The target was a thioredoxin family protein from an uncultured Sneathia species, and the sequence used may represent a single domain. The binding site spanned helices, strands and neighbouring loops, with hydrophobic side chains lying among charged ones.

Target sequence: MKKVLLIALLNMLAFSQVTYCKIIEYNKGNDTVELYKTLTQNKKIIVEFYSPTCEPCKRMSVTLNEIQDKIKYDIIKINYRKYNNISELYDINSVPRIIVFENGKPTKQIRGAWDNKYLIENLK

The starting binder was a nanobody (VHH): QVQLQESGGGLVQAGGSLRLSCVASGRLSDSTVDVWFRQAPGKERKFVAAIGRRATSYAESVKGRFTISRDNAKNTVHLQMNSLKPEDTAVYYCHSQDLERLGEYWGKGTQVTVSS

In silico complex, binder last:
Amino acid sequence: MKKVLLIALLNMLAFSQVTYCKIIEYNKGNDTVELYKTLTQNKKIIVEFYSPTCEPCKRMSVTLNEIQDKIKYDIIKINYRKYNNISELYDINSVPRIIVFENGKPTKQIRGAWDNKYLIENLK
Amino acid sequence: QVQLQESGGGLVQAGGSLRLSCVASGRLSDSTVDVWFRQAPGKERKFVAAIGRRATSYAESVKGRFTISRDNAKNTVHLQMNSLKPEDTAVYYCHSQDLERLGEYWGKGTQVTVSS
């Protein structure tokens, strides 16, 4: 395949390809400055509070990985005990907890672990 | 729908104090996150302080000088600003995120001017 044709084909594939969500571990510190930038700079972003020792959180992690290719928006995971000032600010006293933000506006909250069908419908 | 109104801005000498208030026109949930932002002329809006049900957070530039507080019975959030500097000059906006009712509200802003 000629170099020019391959470059054009790759651009067409990239343009038409559905972008998978990235699942990102939060690591920006316990204050809220960088979190607020993230929430306001994205048209839609999913925030999940979790604990690594929480069994429903482990099930949710498996489910999110399984459906990752069906979700269009990035997921930021926050260890709610490690980042306790953030989780206390948002009144996160149980996990897993999802909050969906659209341009900084909270538009959905999901409490507890749910199956593939529920999460696809509520996060798409 | 809920509206936010700031008050308490004005002109003050460096080293002085001001107390801003933000009153909501209706009841917000207790899990609401209230935030003060500020915007200096020609600059982007910047985070100042936040208060939720169980925590507060401050920008590094205001720690030790500013205190955020909230009176849920009066639907009011305060920002006590001490040891003011000329670089604190900005329009201050209050912002509320009601996580239970899924609402977001902004005030129209109040001007704070700190003269040297």

Every structure and outcome below was predicted by computation, and none was measured in an experiment. Residues are numbered sequentially along each chain, without an antibody numbering scheme. Each candidate was made from, and compared with, the best design so far, called the incumbent.

At the outset, the binder's CDR1 and CDR2 loops lay mainly against the target stretch from Asn85 to Ile92. CDR3 reached the target's strands and the region around Pro106, while the binder's Val35 and framework Phe47 met target Tyr36.

## Candidate 1: Gly103Asp

Gly103Asp, in CDR3, was predicted to enhance binding, and this candidate became the incumbent. The glycine had only grazed target Lys105 and Pro106, whereas the aspartate formed a salt bridge with Lys105. Charge pairing is the tempting explanation, but replacing glycine also restricts a flexible backbone, so the bridge need not have caused the gain.

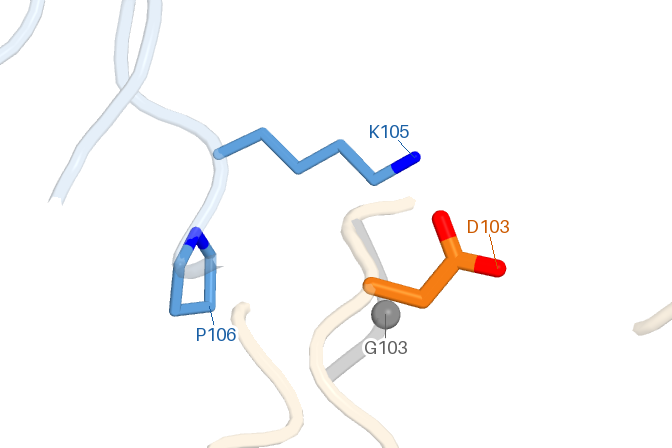
Gly103Asp is shown with the old side chain in gray, the new one in orange, and target Lys105 and Pro106 in blue. Each close-up shows one of several predicted models, with close polar atoms joined by dashes; the text goes by what most predictions agree on, which may be fewer bonds.

## Candidate 2: Glu104Leu

The expectation for Glu104Leu, in CDR3, was unchanged binding, so the incumbent stayed. The glutamate had rested against target Lys105, and leucine kept that contact while adding target Gly104. Trading a charge for a little more packing apparently brought no net benefit.

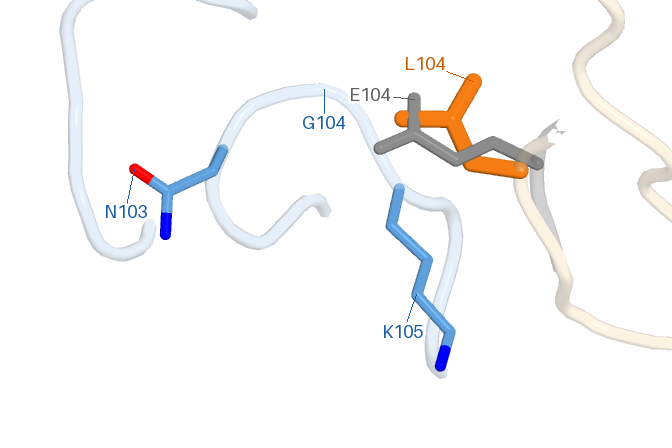
Glu104Leu is shown beside target Asn103, Gly104 and Lys105.

## Candidate 3: Leu102Phe

The Leu102Phe variant was modelled as binding less tightly than the incumbent and was dropped. This CDR3 leucine had lain along target Pro106, Thr107 and Lys108. Phenylalanine also reached Gln109, but binder Leu99 lost its contact with target Ile99. The larger ring may have gained its reach by disturbing the packing nearby.

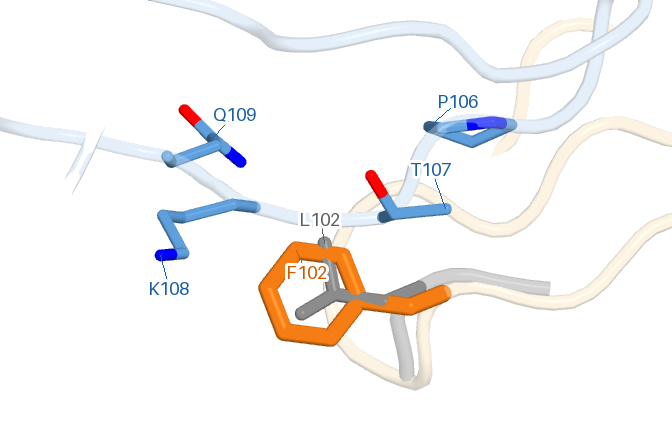
Leu102Phe is shown with target Pro106, Thr107, Lys108 and Gln109.

## Candidate 4: Arg54Lys and Leu102Arg

Arg54Lys in CDR2 and Leu102Arg in CDR3 were examined together. Predicted binding was greatly diminished, and neither was kept. Lysine preserved the salt bridge to target Asp91 but lost arginine's packing against Glu88 and its hydrogen bond to the Ile92 backbone. At binder position 102, arginine retained target Thr107 but gave up Pro106 and Lys108, and binder Leu99 lost its backbone hydrogen bond to target Gln109. Both loops shed contacts, so the blame could not be assigned to either mutation.

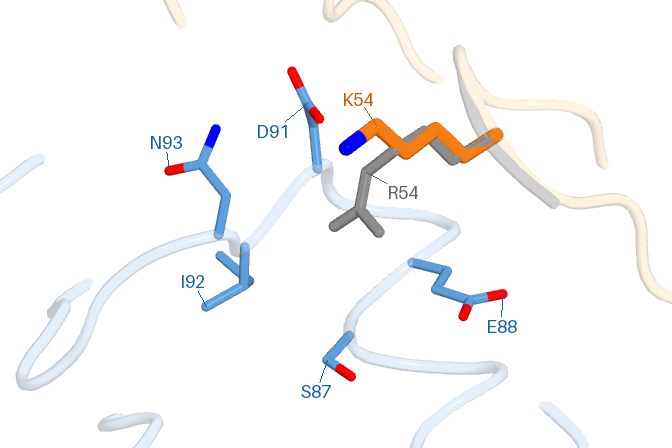
Arg54Lys is shown near target Glu88, Asp91 and Ile92.

## Candidate 5: Ser57Tyr

The prediction was that Ser57Tyr, in CDR2, weakened binding, and it was set aside. Serine had hydrogen-bonded to target Thr32. Tyrosine pressed against target Thr32, Asn85 and Leu89 and hydrogen-bonded to Asn85 and Glu88. Its neighbours paid for this: binder Arg54 and Thr56 lost their hydrogen bonds to target Ile92 and Asn85, and binder Ala55 left target Leu89. The bulky ring probably unseated the loop.

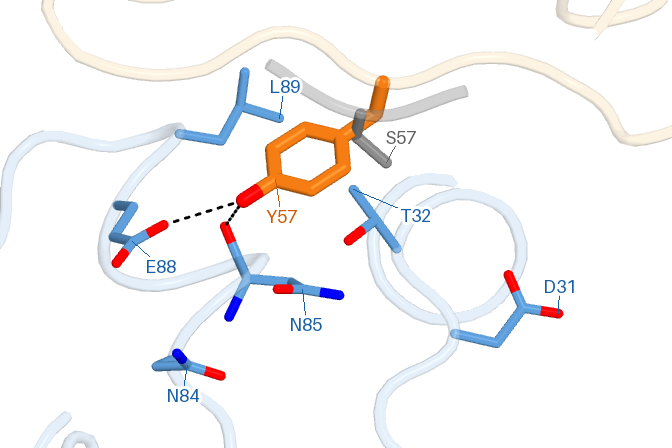
Ser57Tyr is shown among target Thr32, Asn85, Glu88 and Leu89.

## Candidate 6: Asp103Val

The Asp103Val variant was computed to bind about as tightly as the incumbent, which kept its aspartate. Valine gave up the salt bridge and merely brushed target Lys105 and Pro106, while binder Ser31 gained contact with target Asp91. The bridge thus looked dispensable, suggesting that the earlier gain owed more to replacing glycine.

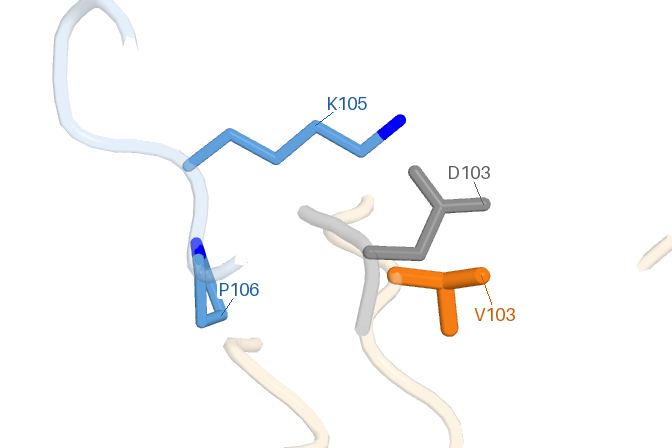
Asp103Val is shown beside target Lys105 and Pro106.

## Candidate 7: Val33Arg

Val33Arg, in the binder's CDR1, diminished predicted binding and was discarded. Like valine, arginine sat against target Leu89 and Tyr90, and it added a hydrogen bond to Tyr90. Binder Ser31 gained contact with target Asp91, but binder Val35, Ala50 and Arg54 lost their packing against target Tyr36, Leu89 and Glu88, respectively. A long, charged side chain seemed to fit this hydrophobic patch poorly.

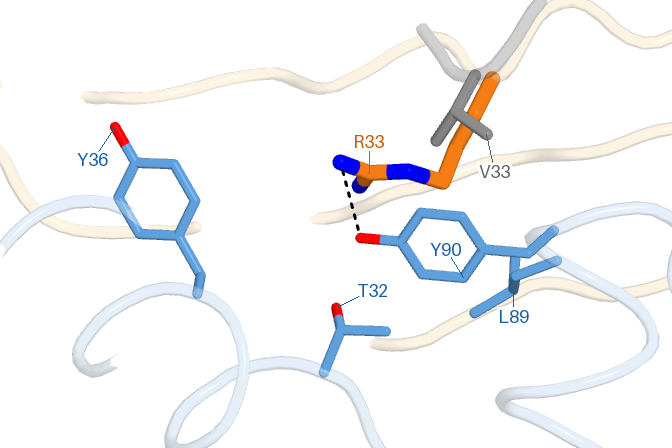
Binder Val33Arg is shown with target Tyr36, Leu89 and Tyr90.

## Candidate 8: Val33Thr

Val33Thr was expected to weaken binding, so the binder kept its valine. Threonine stayed against target Leu89 and hydrogen-bonded to its backbone, but lost Tyr90. A new salt bridge from binder Arg54 to target Glu88 did not compensate. Because threonine has nearly valine's shape, with a hydroxyl replacing a methyl, the result suggested a preference for nonpolar surface here.

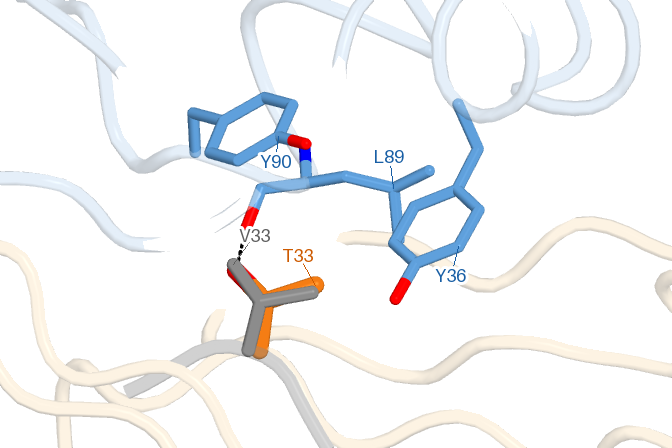
Binder Val33Thr is shown near target Tyr36, Leu89 and Tyr90.

## Candidate 9: Ala50Tyr

The Ala50Tyr variant was predicted to bind far less tightly than the incumbent and went no further. This CDR2 alanine had nestled against target Leu89. Tyrosine also reached target Asn85 and Glu88, hydrogen-bonding to the latter, yet binder Arg54 and Thr56 lost their hydrogen bonds to target Ile92 and Asn85. Ser57Tyr had broken the same bonds, strengthening the inference that CDR2 had little room for bulk.

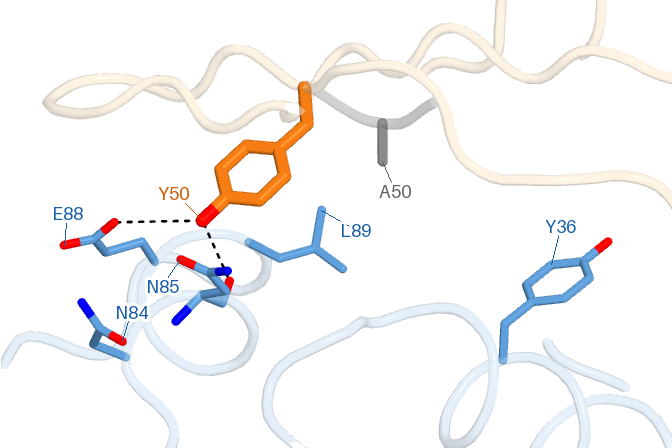
Ala50Tyr is shown with target Asn85, Glu88 and Leu89.

## Candidate 10: Leu99Met

Leu99Met, in CDR3, was examined next. Modelled binding was essentially unaffected, and leucine stayed. Both side chains lay against target Tyr90, Ile99 and Pro106, with the same backbone hydrogen bond to Gln109. This patch appeared to accept either of these similarly sized hydrophobic residues.

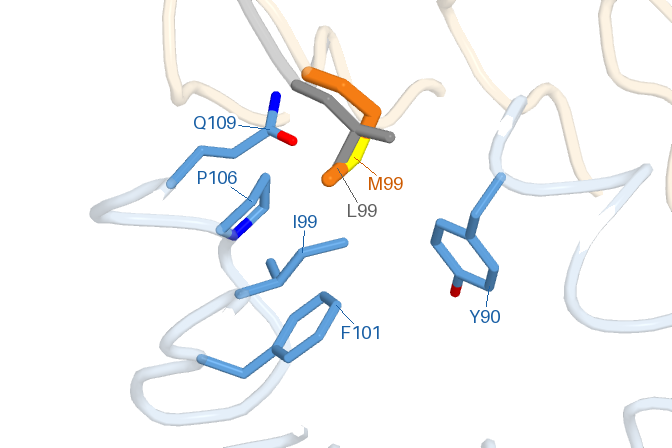
Leu99Met is shown among target Tyr90, Ile99, Phe101, Pro106 and Gln109.

## Candidate 11: Gly52Phe

The prediction for Gly52Phe, in CDR2, was much weaker binding, and it was rejected. Glycine had made only glancing contact with target Leu89. The variant could not be placed on the target with confidence, so there were no new contacts to interpret. Crowding by the ring, or a backbone shape that needed glycine, remained conjectures.

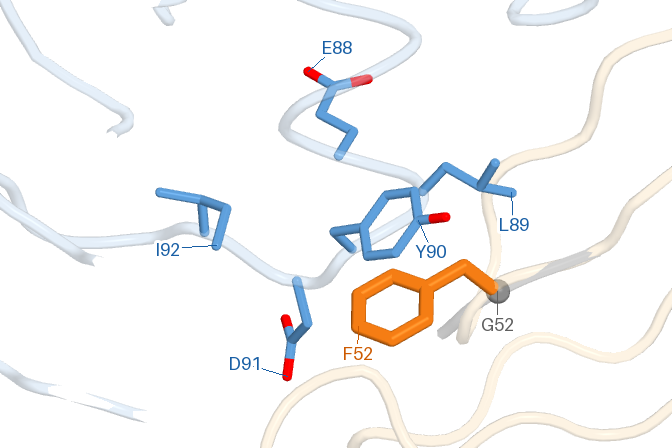
Gly52Phe is laid onto the earlier design's pose, beside target Glu88, Leu89, Tyr90 and Asp91.

## Candidate 12: Leu102Ile

The Leu102Ile variant was computed to bind far less tightly than the incumbent and was dropped. Isoleucine kept target Thr107 and Lys108 but lost Pro106. The salt bridge from binder Asp103 to target Lys105 also disappeared, although another formed between binder Lys63 and target Asp31. Isoleucine branches closer to the backbone than leucine does, which may have changed how CDR3 lay on the target.

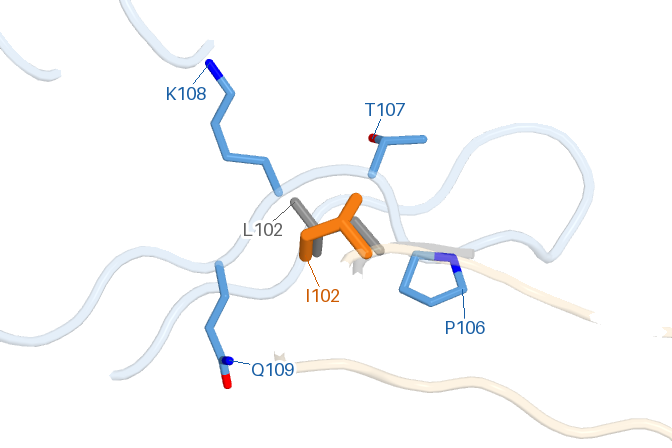
Leu102Ile is shown along target Pro106, Thr107, Lys108 and Gln109.

## Candidate 13: Val33Ala

With Val33Ala in the binder, predicted binding fell sharply, and the incumbent stood. Alanine touched target Leu89 and Tyr90 just as valine had, so the contacts alone did not explain the loss. The smaller side chain may have filled the space less completely.

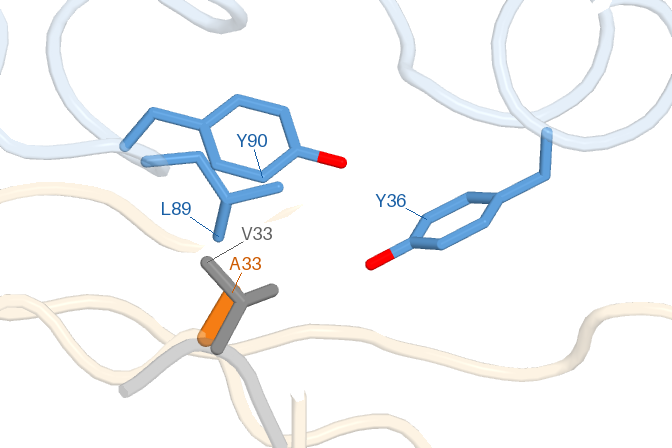
Binder Val33Ala is shown beside target Tyr36, Leu89 and Tyr90.

## Candidate 14: Asp103Glu

Asp103Glu was expected to leave binding about the same and was not adopted. Despite keeping the charge, glutamate lost the salt bridge and only skimmed target Lys105 and Pro106. Binder Ser31 gained contact with target Asp91, while binder Val35 lost target Tyr36. Again, having a side chain at this position seemed to matter more than forming the bridge.

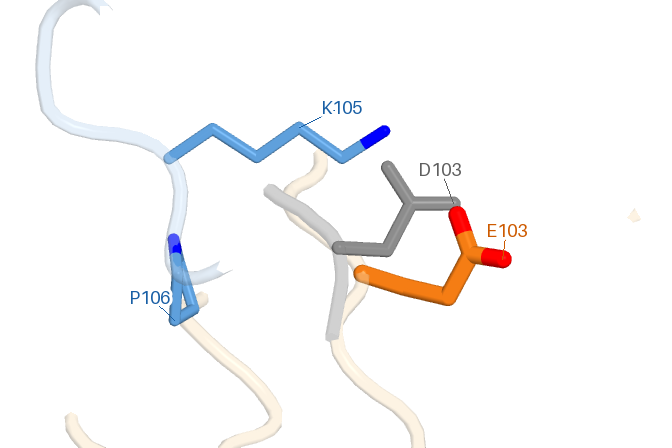
Asp103Glu is shown near target Lys105 and Pro106.

## Candidate 15: Gln97Met and Glu100Gly

The variant carrying Gln97Met and Glu100Gly, both in CDR3, was modelled as binding more tightly than the incumbent and replaced it. In the previous incumbent, the glutamine had hydrogen-bonded to target Tyr90 and the Gly104 backbone and leaned on Pro106. Methionine instead packed against target Tyr36, Leu39 and Gly104. Glycine surrendered the glutamate's salt bridge to target Arg111 and made no lasting contact. Elsewhere, binder Ser57 gained packing against target Asp31 and lost a hydrogen bond to Thr32. Methionine plausibly suited its largely nonpolar surroundings, but glycine could also have relaxed the loop, and neither mutation was tried alone.

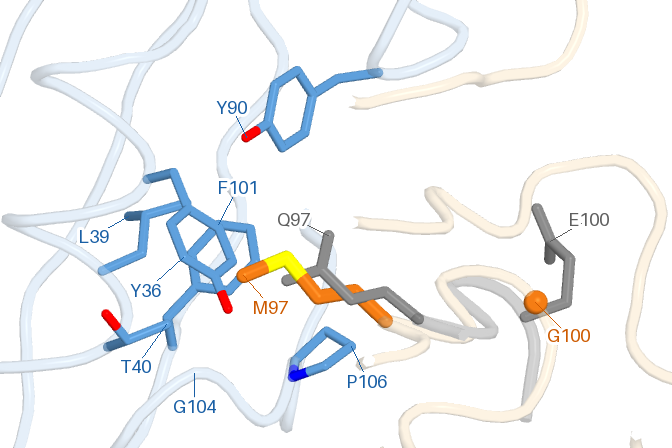
Gln97Met and Glu100Gly are shown with target Tyr36, Leu39, Tyr90, Gly104 and Pro106.

## Candidate 16: Ser57Thr and Asp103Glu

Ser57Thr and Asp103Glu were examined as a pair. Computed binding was diminished, and both were discarded. Threonine touched target Asp31 and Thr32 but lacked serine's hydrogen bonds to them, while glutamate this time kept the salt bridge to target Lys105. Binder Val33 lost target Tyr90, and binder Val35 and Phe47 lost target Tyr36. Since Asp103Glu alone had been neutral, Ser57Thr was the likelier cause, although that comparison had involved a different incumbent.

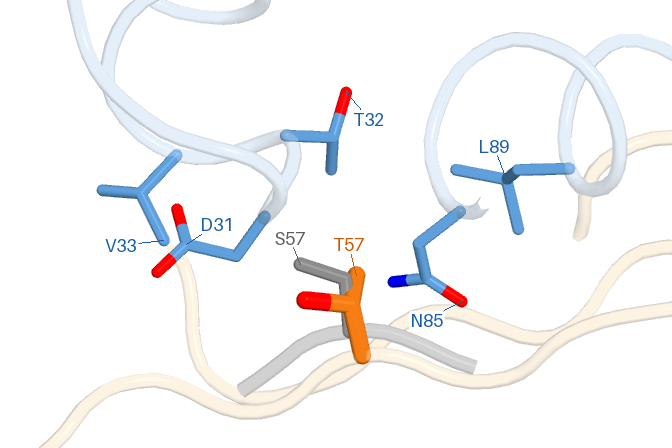
Ser57Thr is shown beside target Asp31, Thr32 and Val33.

## Candidate 17: Glu104Gln

The prediction was that Glu104Gln strengthened binding, and it was carried forward. The incumbent's glutamate had rested on target Lys105 and hydrogen-bonded to its backbone. Glutamine kept both interactions, adding contact with target Gly104 and a hydrogen bond to the Asn103 backbone. Binder Met97 gained target Tyr90, and binder Ser57 exchanged the backbone of target Thr32 for that of Asp31 as a hydrogen-bond partner. Leucine had earlier removed the same charge without benefit, so the amide's ability to donate a hydrogen bond was the more plausible advantage.

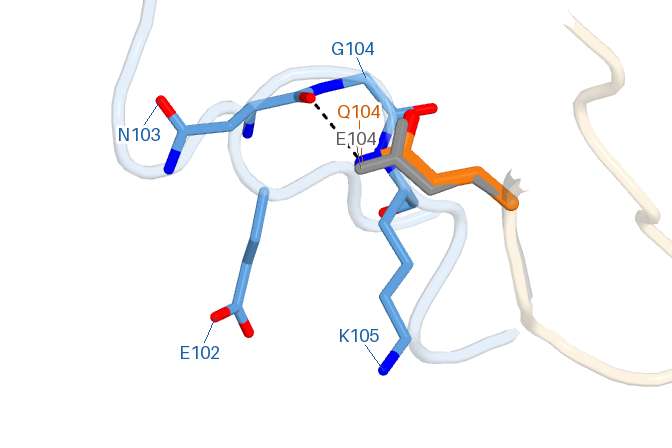
Glu104Gln is shown with target Glu102, Asn103, Gly104 and Lys105.

## The resulting design

Candidate 17 was the best overall. It carried Gln97Met, Glu100Gly, Gly103Asp and Glu104Gln, all in CDR3, and was predicted to bind far better than the starting nanobody, through a confidently modelled interface.

Final sequence: QVQLQESGGGLVQAGGSLRLSCVASGRLSDSTVDVWFRQAPGKERKFVAAIGRRATSYAESVKGRFTISRDNAKNTVHLQMNSLKPEDTAVYYCHSMDLGRLDQYWGKGTQVTVSS

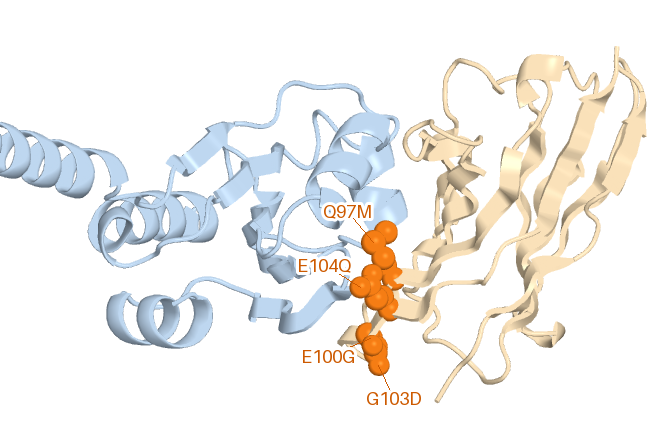
The whole final complex is shown with the target in pale blue, the binder in pale orange, and the side chains that differ from the start as orange spheres.

For this target, the predictions favored a closely fitted hydrophobic centre over target Tyr36, Leu89, Tyr90 and Pro106, supplied by binder Val33, Val35, Phe47, Ala50, Met97, Leu99 and Leu102. Binder position 33 preferred valine to smaller, polar or charged replacements, and position 102 preferred leucine to isoleucine or phenylalanine. Position 99 accepted leucine or methionine, while methionine at 97 was supported only together with glycine at 100.

Around that centre, they favored keeping binder Arg53 and Arg54 paired with target Asp91, with small residues at binder positions 50, 52 and 57. In CDR3, aspartate, valine and glutamate served similarly in place of glycine at 103, and glutamine at 104 suited the target's backbone. The changes to avoid were aromatic bulk in CDR2 and, more broadly, new contacts gained at the expense of established packing and backbone hydrogen bonds.